A tryptophan on one helix of Ribonuclease H is the landmark of this binding site, set among other aromatic side chains, lysines and polar loops. The target is the enzyme from Alphaproteobacteria, possibly a single domain of it, and the binder is a 71-residue minibinder. All structures and outcomes here are computed, and none has been measured in an experiment.

Target sequence: MEEYVIYTDGACLGNPGPGGWAAVIIQRGTNEKIISGREADSTNNKMELLAVIKALESFEQKGKRVTVYTDSTYVYKGITAWIESWMKNKWRNSSGGAVKNKEMWVRLHGIAAAHTVRWLWVKAHNGDHYNEIVDRVARKEAASFTNCEPE

Starting binder: QNEDYVSPEEKEKRDRYLRRGMRRLFRMIRRGAPKEAILKFIDKLMESAFDFENNAISKEASDIEQRVKAQ

The two are predicted to dock like this:
Amino acid sequence: MEEYVIYTDGACLGNPGPGGWAAVIIQRGTNEKIISGREADSTNNKMELLAVIKALESFEQKGKRVTVYTDSTYVYKGITAWIESWMKNKWRNSSGGAVKNKEMWVRLHGIAAAHTVRWLWVKAHNGDHYNEIVDRVARKEAASFTNCEPE
Amino acid sequence: QNEDYVSPEEKEKRDRYLRRGMRRLFRMIRRGAPKEAILKFIDKLMESAFDFENNAISKEASDIEQRVKAQ
């Protein structure tokens, strides 16, 4: 029986601004890989969401047993609590407006439902080895837009 | 369609909404509202703060939630 542990993080230089995301995917045993990416015009919350989406979408088959660690209160509360209300209320939030990032939330909910996912929150910048790795990689990805100068 | 654009006027309106929410939260705490009521209000305020991308208020609300849950 396979078991995976995932750490994710997103970063953005400005809000909106150049964004980066990263995930470490650890298969039970010792196998691990890092995936990452960037977006020129994004937000921190979008990058946090995208990191988790990309990590779960990276599986070639469904039905995986996965624990996901995030330091994003937004992602954590959204997927574990708020999304239930959003779906019941036609994607309107408690302030009466349209839920921001709805399409990404629908995408996350759909891919998470294809697996068995346990969500855990980890405090940012608190010495967690893998959380520090994804933080550095996500920030490096975001910064890579500014490193194209000067040539 | 410009769904990420927020005019300066709309941003100020959203910030005022969140500041009113914070004042109500502190009032509830000062007047000894039930723990469950305070936590329910914090959750709603935090949802709005994240939706309006107000990092300062979303962090402050999260910190208050942790303190209320601890006591």

At the start, the binder's second helix lies against that tryptophan, the target's Trp82. Each variant makes substitutions in the current lead, the best binder so far, and is compared with it.

## Position 47

What happens when the binder's Glu47, in helix 2, changes to Thr? Predicted binding stays about the same. Glutamate touches the target's Trp82, Trp86 and Asn93 and hydrogen bonds to Trp86 and Ser94. The shorter threonine reaches only Trp82, but hydrogen bonds to it. A new salt bridge from binder Glu53 to target Lys100 may help offset the losses. The starting design remains the current lead.

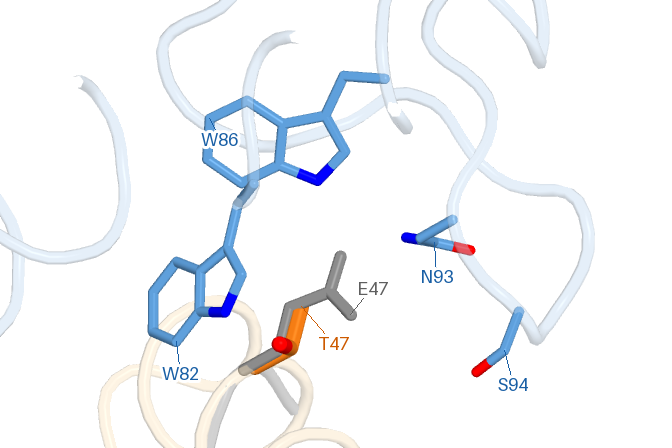
Glu47 to Thr beside target Trp82, Trp86, Asn93 and Ser94, with the old side chain gray, the new one orange and the target's residues blue. Here and below, any dashes link polar atoms that lie close in one sampled model; the discussion ignores those that don't recur across predictions.

## Position 51

How does Asp51 to Lys, also in helix 2, fare? This variant is predicted to bind far more weakly and is set aside. Aspartate hydrogen bonds to the target's Asn93 and the backbone of Lys100, whereas lysine only grazes that loop. Lysine cannot accept those bonds, and its positive charge is probably unwelcome near Lys100.

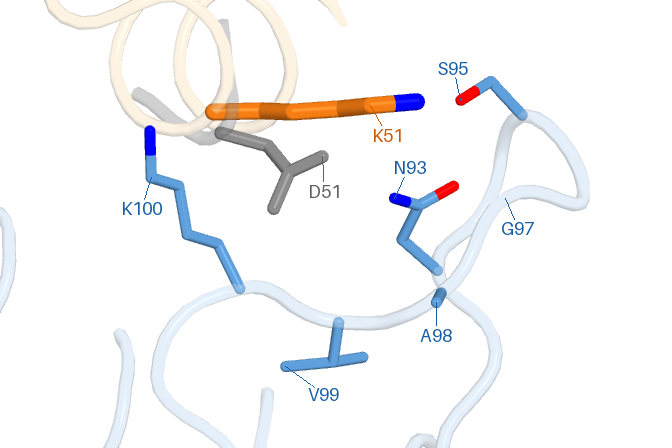
Asp51 to Lys near target Asn93, Ser95, Gly97 and Lys100.

## Positions 17 and 51

What about Tyr17 to Phe, in helix 1, together with Asp51 to Glu? The prediction is essentially unchanged, and so is the current lead. Phenylalanine loosens tyrosine's contact with the target's Ser95. Glutamate keeps the bond to the target's Lys100 backbone and rests against Asn93 and Val99, suggesting that this loop accommodates either acid.

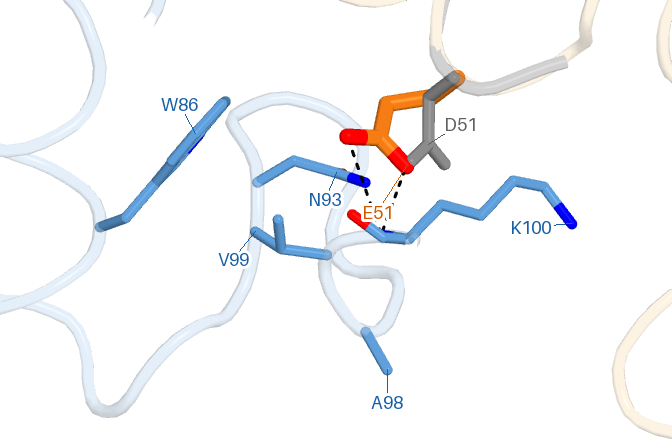
Asp51 to Glu near target Asn93, Val99 and Lys100.

## Positions 4 and 50

What follows from Asp4 to Met, in the opening loop, with Phe50 to Glu, in helix 2? The pair is predicted to bind more tightly and becomes the current lead. Methionine trades a salt bridge with the target's Lys46 for broad contact with Pro16, Asp41, Ser42, Thr43 and Lys46. Next door, binder Tyr5 now meets target Pro16 and Asp41.

Phe50 lies against the target's Thr73, Tyr74 and Trp82. Glutamate still touches both aromatic rings and adds hydrogen bonding to target Asn45, so this spot seems to have room for a polar group. Neither substitution can be credited alone.

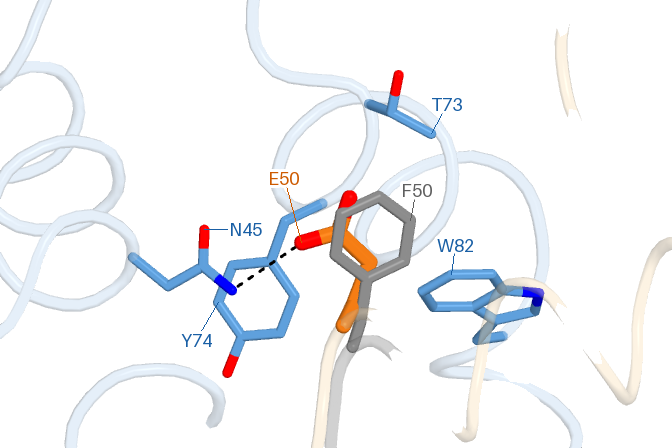
Phe50 to Glu among target Asn45, Thr73, Tyr74 and Trp82.

## Positions 3 and 47

How does the binder respond to Glu3 to Asn, in the opening loop, plus Glu47 to Arg? It is predicted to bind much more weakly, so neither is kept. Position 3 loses only a glancing contact with the target's Lys100. Arginine stays against target Trp82 and bonds to Ser85, but gives up glutamate's bonds to Trp86 and Ser94. Replacing an acceptor with a bulky, positive donor is the likelier cause, though the pairing leaves this unproven.

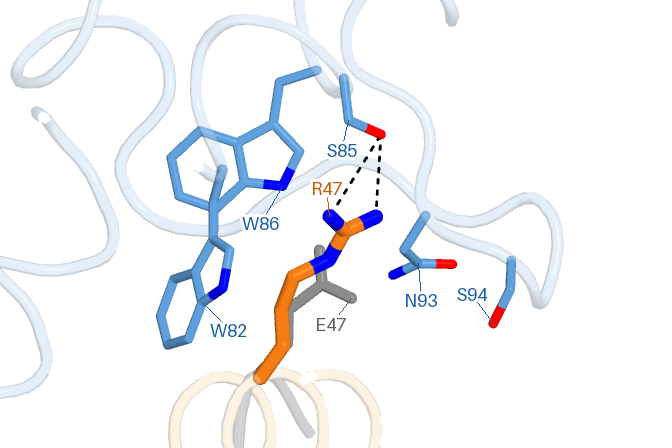
Glu47 to Arg near target Trp82, Ser85, Trp86 and Ser94.

## Position 5

What does Tyr5 to Phe do in the opening loop? The model predicts weaker binding, and tyrosine stays. The ring still meets the target's Pro16, but the contact and hydrogen bond with Asp41 disappear. Since the two side chains differ only by a hydroxyl, that group appears useful in this setting.

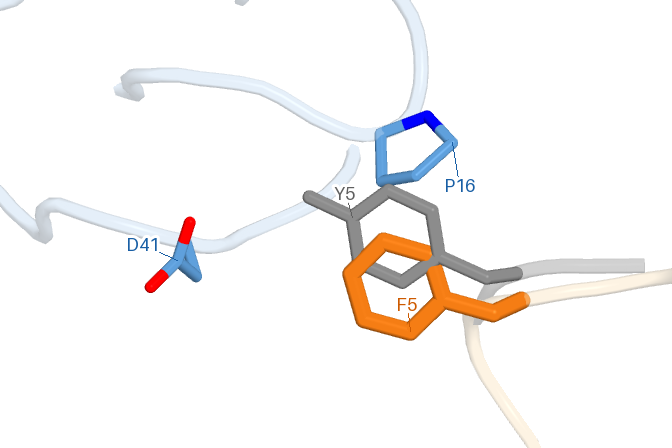
Tyr5 to Phe beside target Pro16 and Asp41.

## Position 51

What does Asp51 to Glu do on its own? Predicted binding hardly moves, and the current lead keeps aspartate. The longer acid holds on to the target's Lys100 and adds bonds to its backbone and to Asn93. Meanwhile, binder Glu50 loses a bond to target Asn45, and binder Glu53 one to Thr43, so gains and losses may cancel.

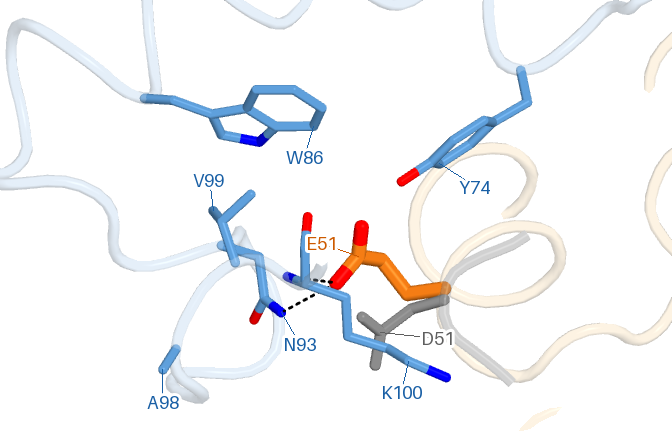
Glu51 in place of Asp near target Trp86, Asn93, Val99 and Lys100.

## Position 62

What comes of Ser62 to Phe, in helix 3? This variant is predicted to bind far more tightly and takes over as the current lead. Serine makes no lasting contact with the target, while phenylalanine settles against Thr73, Tyr76, Lys77 and Trp121. Those aromatic rings and the lysine's hydrocarbon stem offer nonpolar surface, and burying it plausibly explains the gain. Binder Met46 and Glu50 also pick up contacts with target Thr73, and Glu50 bonds to the Tyr74 backbone.

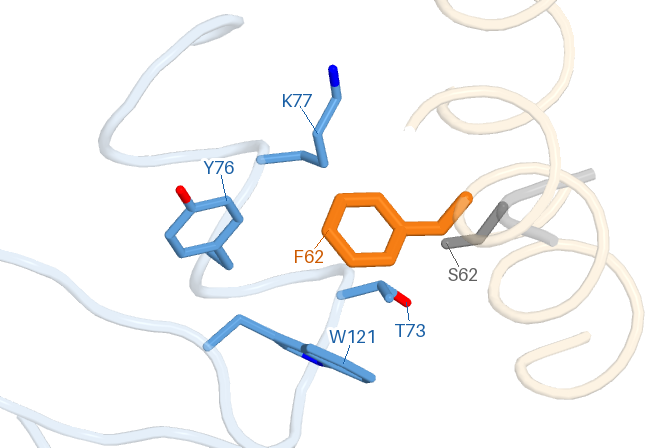
Ser62 to Phe among target Thr73, Tyr76, Lys77 and Trp121.

## Positions 4 and 47

Where does Met4 to Thr, combined with Glu47 to Thr, leave the design? It is predicted to bind more weakly, and both are dropped. Thr4 reaches only the target's Pro16 and Thr43, and binder Tyr5 loses its hold. Thr47 touches target Trp82 without glutamate's hydrogen bonds. Threonine at 47 was neutral earlier, which hints at position 4, but the surrounding binder has since changed.

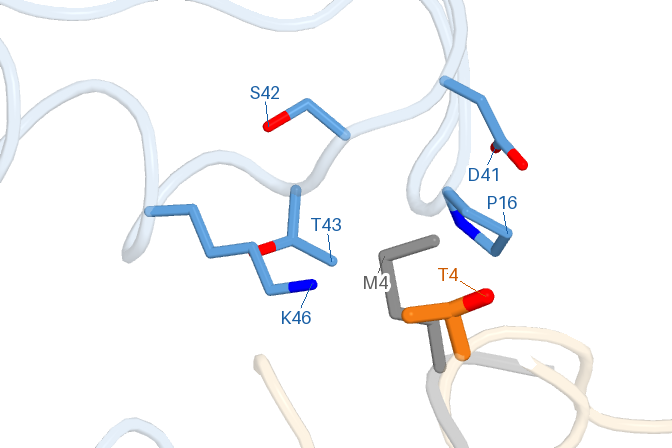
Met4 to Thr near target Pro16, Asp41, Ser42, Thr43 and Lys46.

## Position 47

What is the effect of Glu47 to Asp? Weaker binding is predicted, so glutamate stays. Aspartate preserves the bonds to the target's Trp86 and Ser94, and the local contacts do not explain the decline. Farther off, binder Met4 loses target Asp41, Ser42 and Thr43. The shorter acid may hold the binder at a slightly different angle.

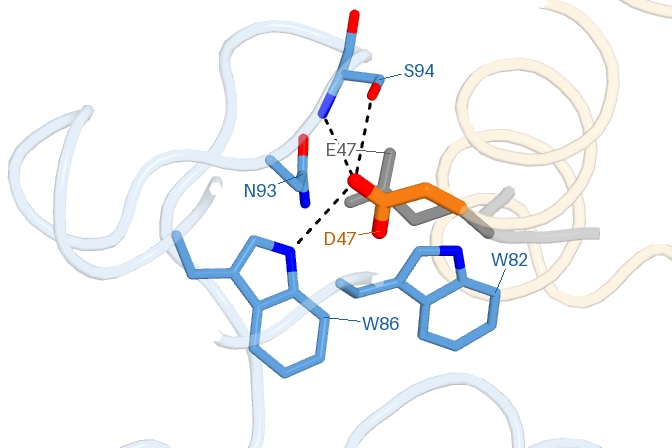
Glu47 to Asp beside target Trp82, Trp86, Asn93 and Ser94.

## Positions 4 and 44

What if Met4 to Asp accompanies Lys44 to Ser, in helix 2? Predicted binding is about level, and the current lead stands. Aspartate covers less of the target than methionine but restores the salt bridge to Lys46. Serine hydrogen bonds to target Ser94, which lysine only brushes. These polar gains may make up for binder Tyr5 losing its contacts.

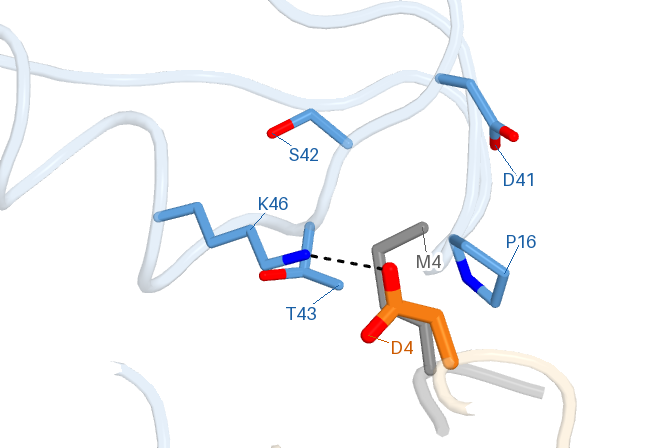
Met4 to Asp near target Pro16, Thr43 and Lys46.

## Positions 4 and 58

And Met4 to Asp with Ser58 to Gly, in helix 3? No real change in binding is predicted, and neither is adopted. Asp4 again pairs with the target's Lys46 as binder Tyr5 lets go. Glycine has no hydroxyl to continue serine's bond to target Thr73, so that bond seems dispensable here. The opening loop appears to have two workable arrangements, one built on methionine and tyrosine and one on a salt bridge.

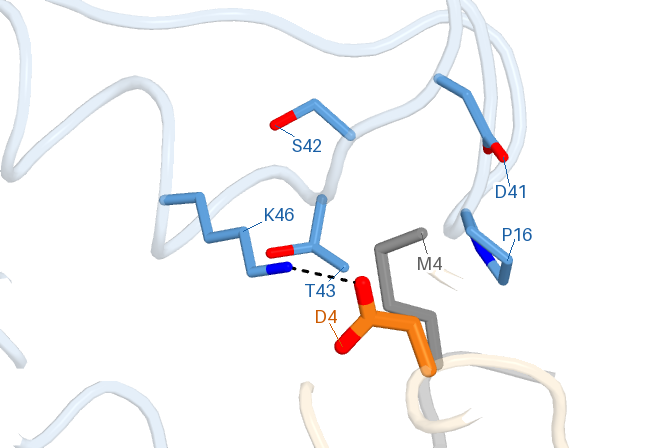
Met4 to Asp beside target Pro16, Asp41, Ser42, Thr43 and Lys46.

## Positions 4 and 65

What results from Met4 to Val together with Glu65 to Asp, in helix 3? The variant is predicted to bind far more weakly and is discarded. The model cannot place it reliably on the target, so its contacts are unknown. Valine has less reach than methionine, and aspartate might fall short of Glu65's salt bridge to target Lys77, but both explanations are conjecture.

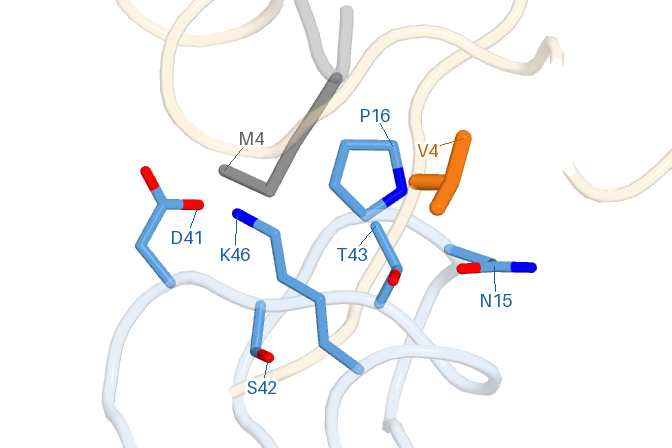
Met4 to Val, with the variant laid onto the earlier design's pose, near target Pro16, Thr43 and Lys46.

## Position 59

How does Lys59 to Ala, in helix 3, affect things? Predicted binding holds steady, leaving the current lead in place. Lysine merely skims the target's Asp71 and Thr73, and alanine skims Thr73 alone. Despite the nearby acid, lysine forms no salt bridge, so there is probably little to lose.

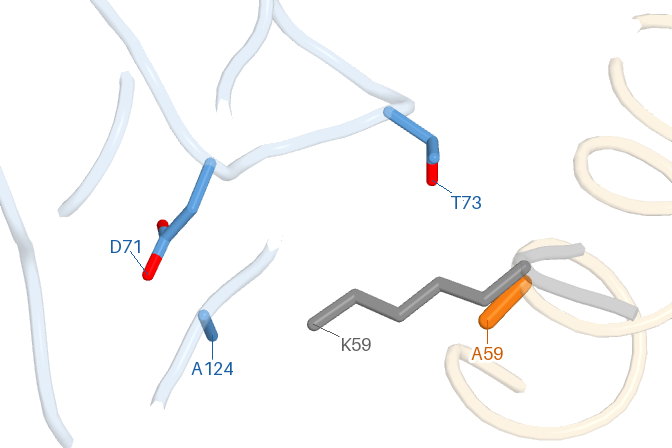
Lys59 to Ala near target Asp71 and Thr73.

## Position 55

What happens with Asn55 to Leu, in helix 3? The binder is predicted to bind more weakly and keeps its asparagine. That side chain hydrogen bonds to the target's Asn45, whereas leucine simply leans against Asn44. A hydrocarbon side chain likely suits this amide-rich patch poorly because it offers no bonding partner.

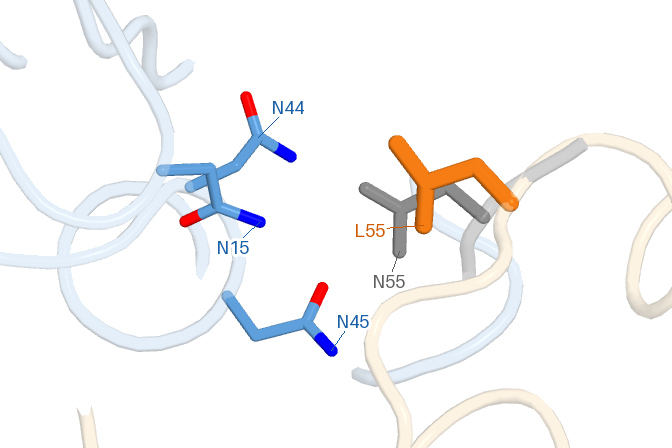
Asn55 to Leu beside target Asn15, Asn44 and Asn45.

## Positions 53 and 62

How do Glu53 to Asp, in the loop before helix 3, and Phe62 to Glu fare together? Predicted binding is much weaker, and the variant is set aside. Glu53 hydrogen bonds to the target's Asn15, Thr43 and Asn45, but aspartate leaves them for a salt bridge with Lys100. Glu62 makes only faint contact with the patch that phenylalanine covers, and binder Glu50 loses bonds too. Either substitution could be costly, and their shares cannot be separated.

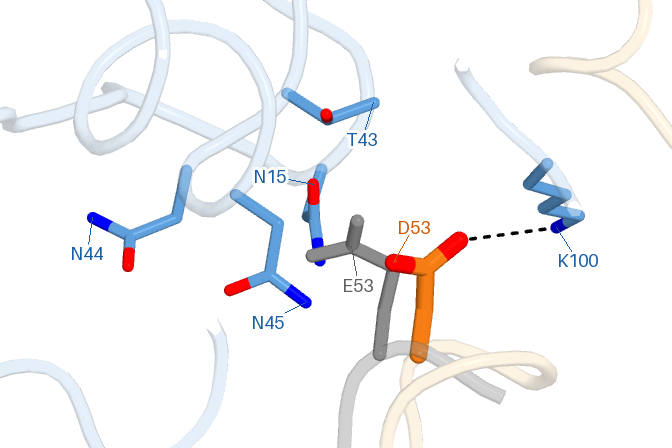
Glu53 to Asp near target Asn15, Thr43, Asn45 and Lys100.

## Position 55

What about Asn55 to His? The model expects about the same binding, so the current lead stays. Histidine gives up the bond to the target's Asn45 and touches Asn44, as leucine does, but it also hydrogen bonds to Asn15. The comparison suggests that position 55 needs a hydrogen bond and is flexible about the partner.

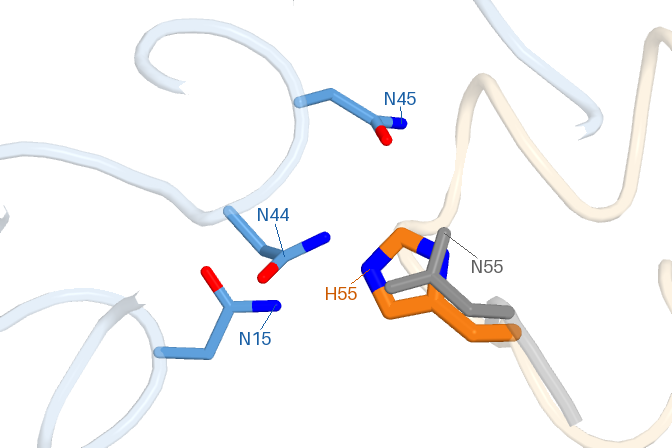
Asn55 to His beside target Asn15, Asn44 and Asn45.

## Position 65

What does Glu65 to Leu do? This variant is predicted to bind far more weakly and is not kept. The salt bridge to the target's Lys77 vanishes, leucine finds no lasting partner, and the binder shifts on the target. New contacts with target Trp82, Trp86 and Ser95 do not compensate. The charge pair probably helps fix the binder's position, which would also fit the result for the variant carrying Asp65.

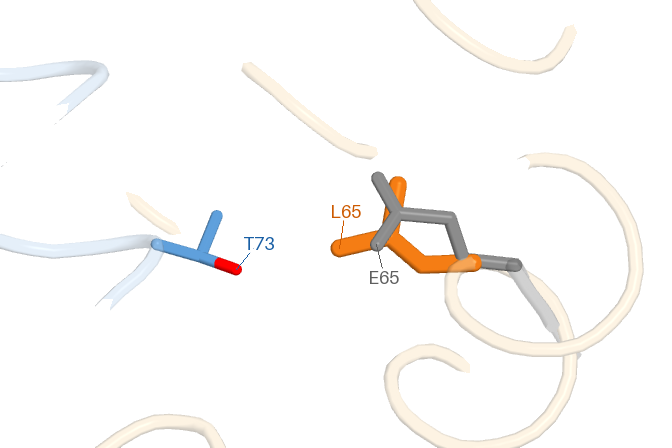
Glu65 to Leu near target Thr73, with the old binder laid onto the new pose.

## Positions 53 and 62

What comes of Glu53 to Asn with Phe62 to Met? The pair is predicted to bind more weakly, so the current lead is unchanged. Asparagine loses glutamate's hydrogen bonds and only brushes the target's Asn15. Methionine meets the same target residues as phenylalanine, while binder Met4 loses part of its footing. The contacts point toward position 53, although a flexible methionine may also cover the patch less well than a ring.

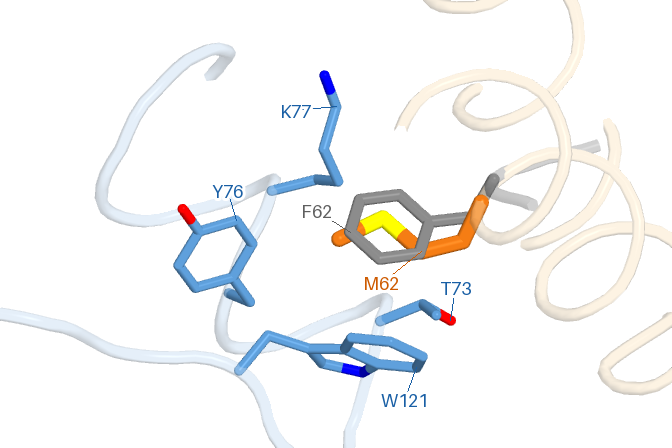
Phe62 to Met among target Thr73, Tyr76, Lys77 and Trp121.

## What this target wants

The best design overall carries Asp4 to Met, Phe50 to Glu and Ser62 to Phe. It is predicted to bind far more tightly than the starting design, with a confidently modelled interface.

Final binder: QNEMYVSPEEKEKRDRYLRRGMRRLFRMIRRGAPKEAILKFIDKLMESAEDFENNAISKEAFDIEQRVKAQ

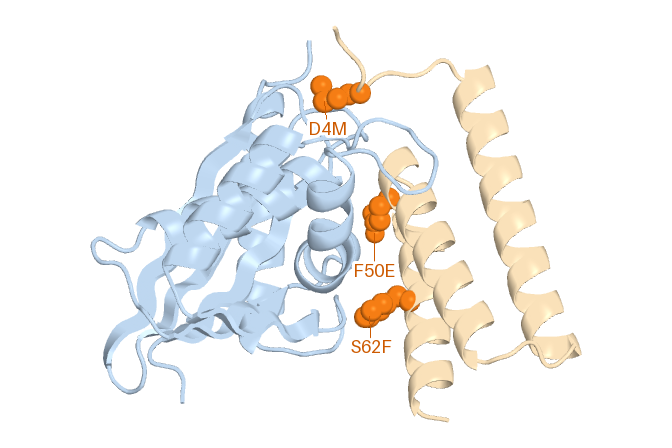
The whole final complex, with the target pale blue, the binder pale orange and side chains that differ from the start as orange spheres.

The predictions most clearly favor a large nonpolar side chain at binder position 62, with phenylalanine the best tried, against the target's Thr73, Tyr76, Lys77 and Trp121. Beside it, they favor glutamate at 65 to pair with target Lys77.

Along helix 2, the modelled interface gathers binder Asp43, Met46, Glu47 and Glu50 around target Trp82, although 43 and 46 are never varied. Glutamate is favored over aspartate at 47, while either acid serves at 51. For the target's polar patch around Asn15, Thr43 and Asn45, the predictions lean toward a long glutamate at 53, tested only in pairs, and asparagine or histidine at 55. In the opening loop, Met4 with Tyr5 suits target Pro16 and Asp41, and Asp4 paired with target Lys46 appears comparable. Binder positions 17, 44, 58 and 59 seem tolerant of the substitutions tried.

The predictions argue against lysine at 51, leucine at 55 or 65, and removing Tyr5's hydroxyl alongside Met4. With less certainty, they also disfavor arginine at 47, threonine or valine at 4, shorter side chains at 53 or 65, and a charge at 62.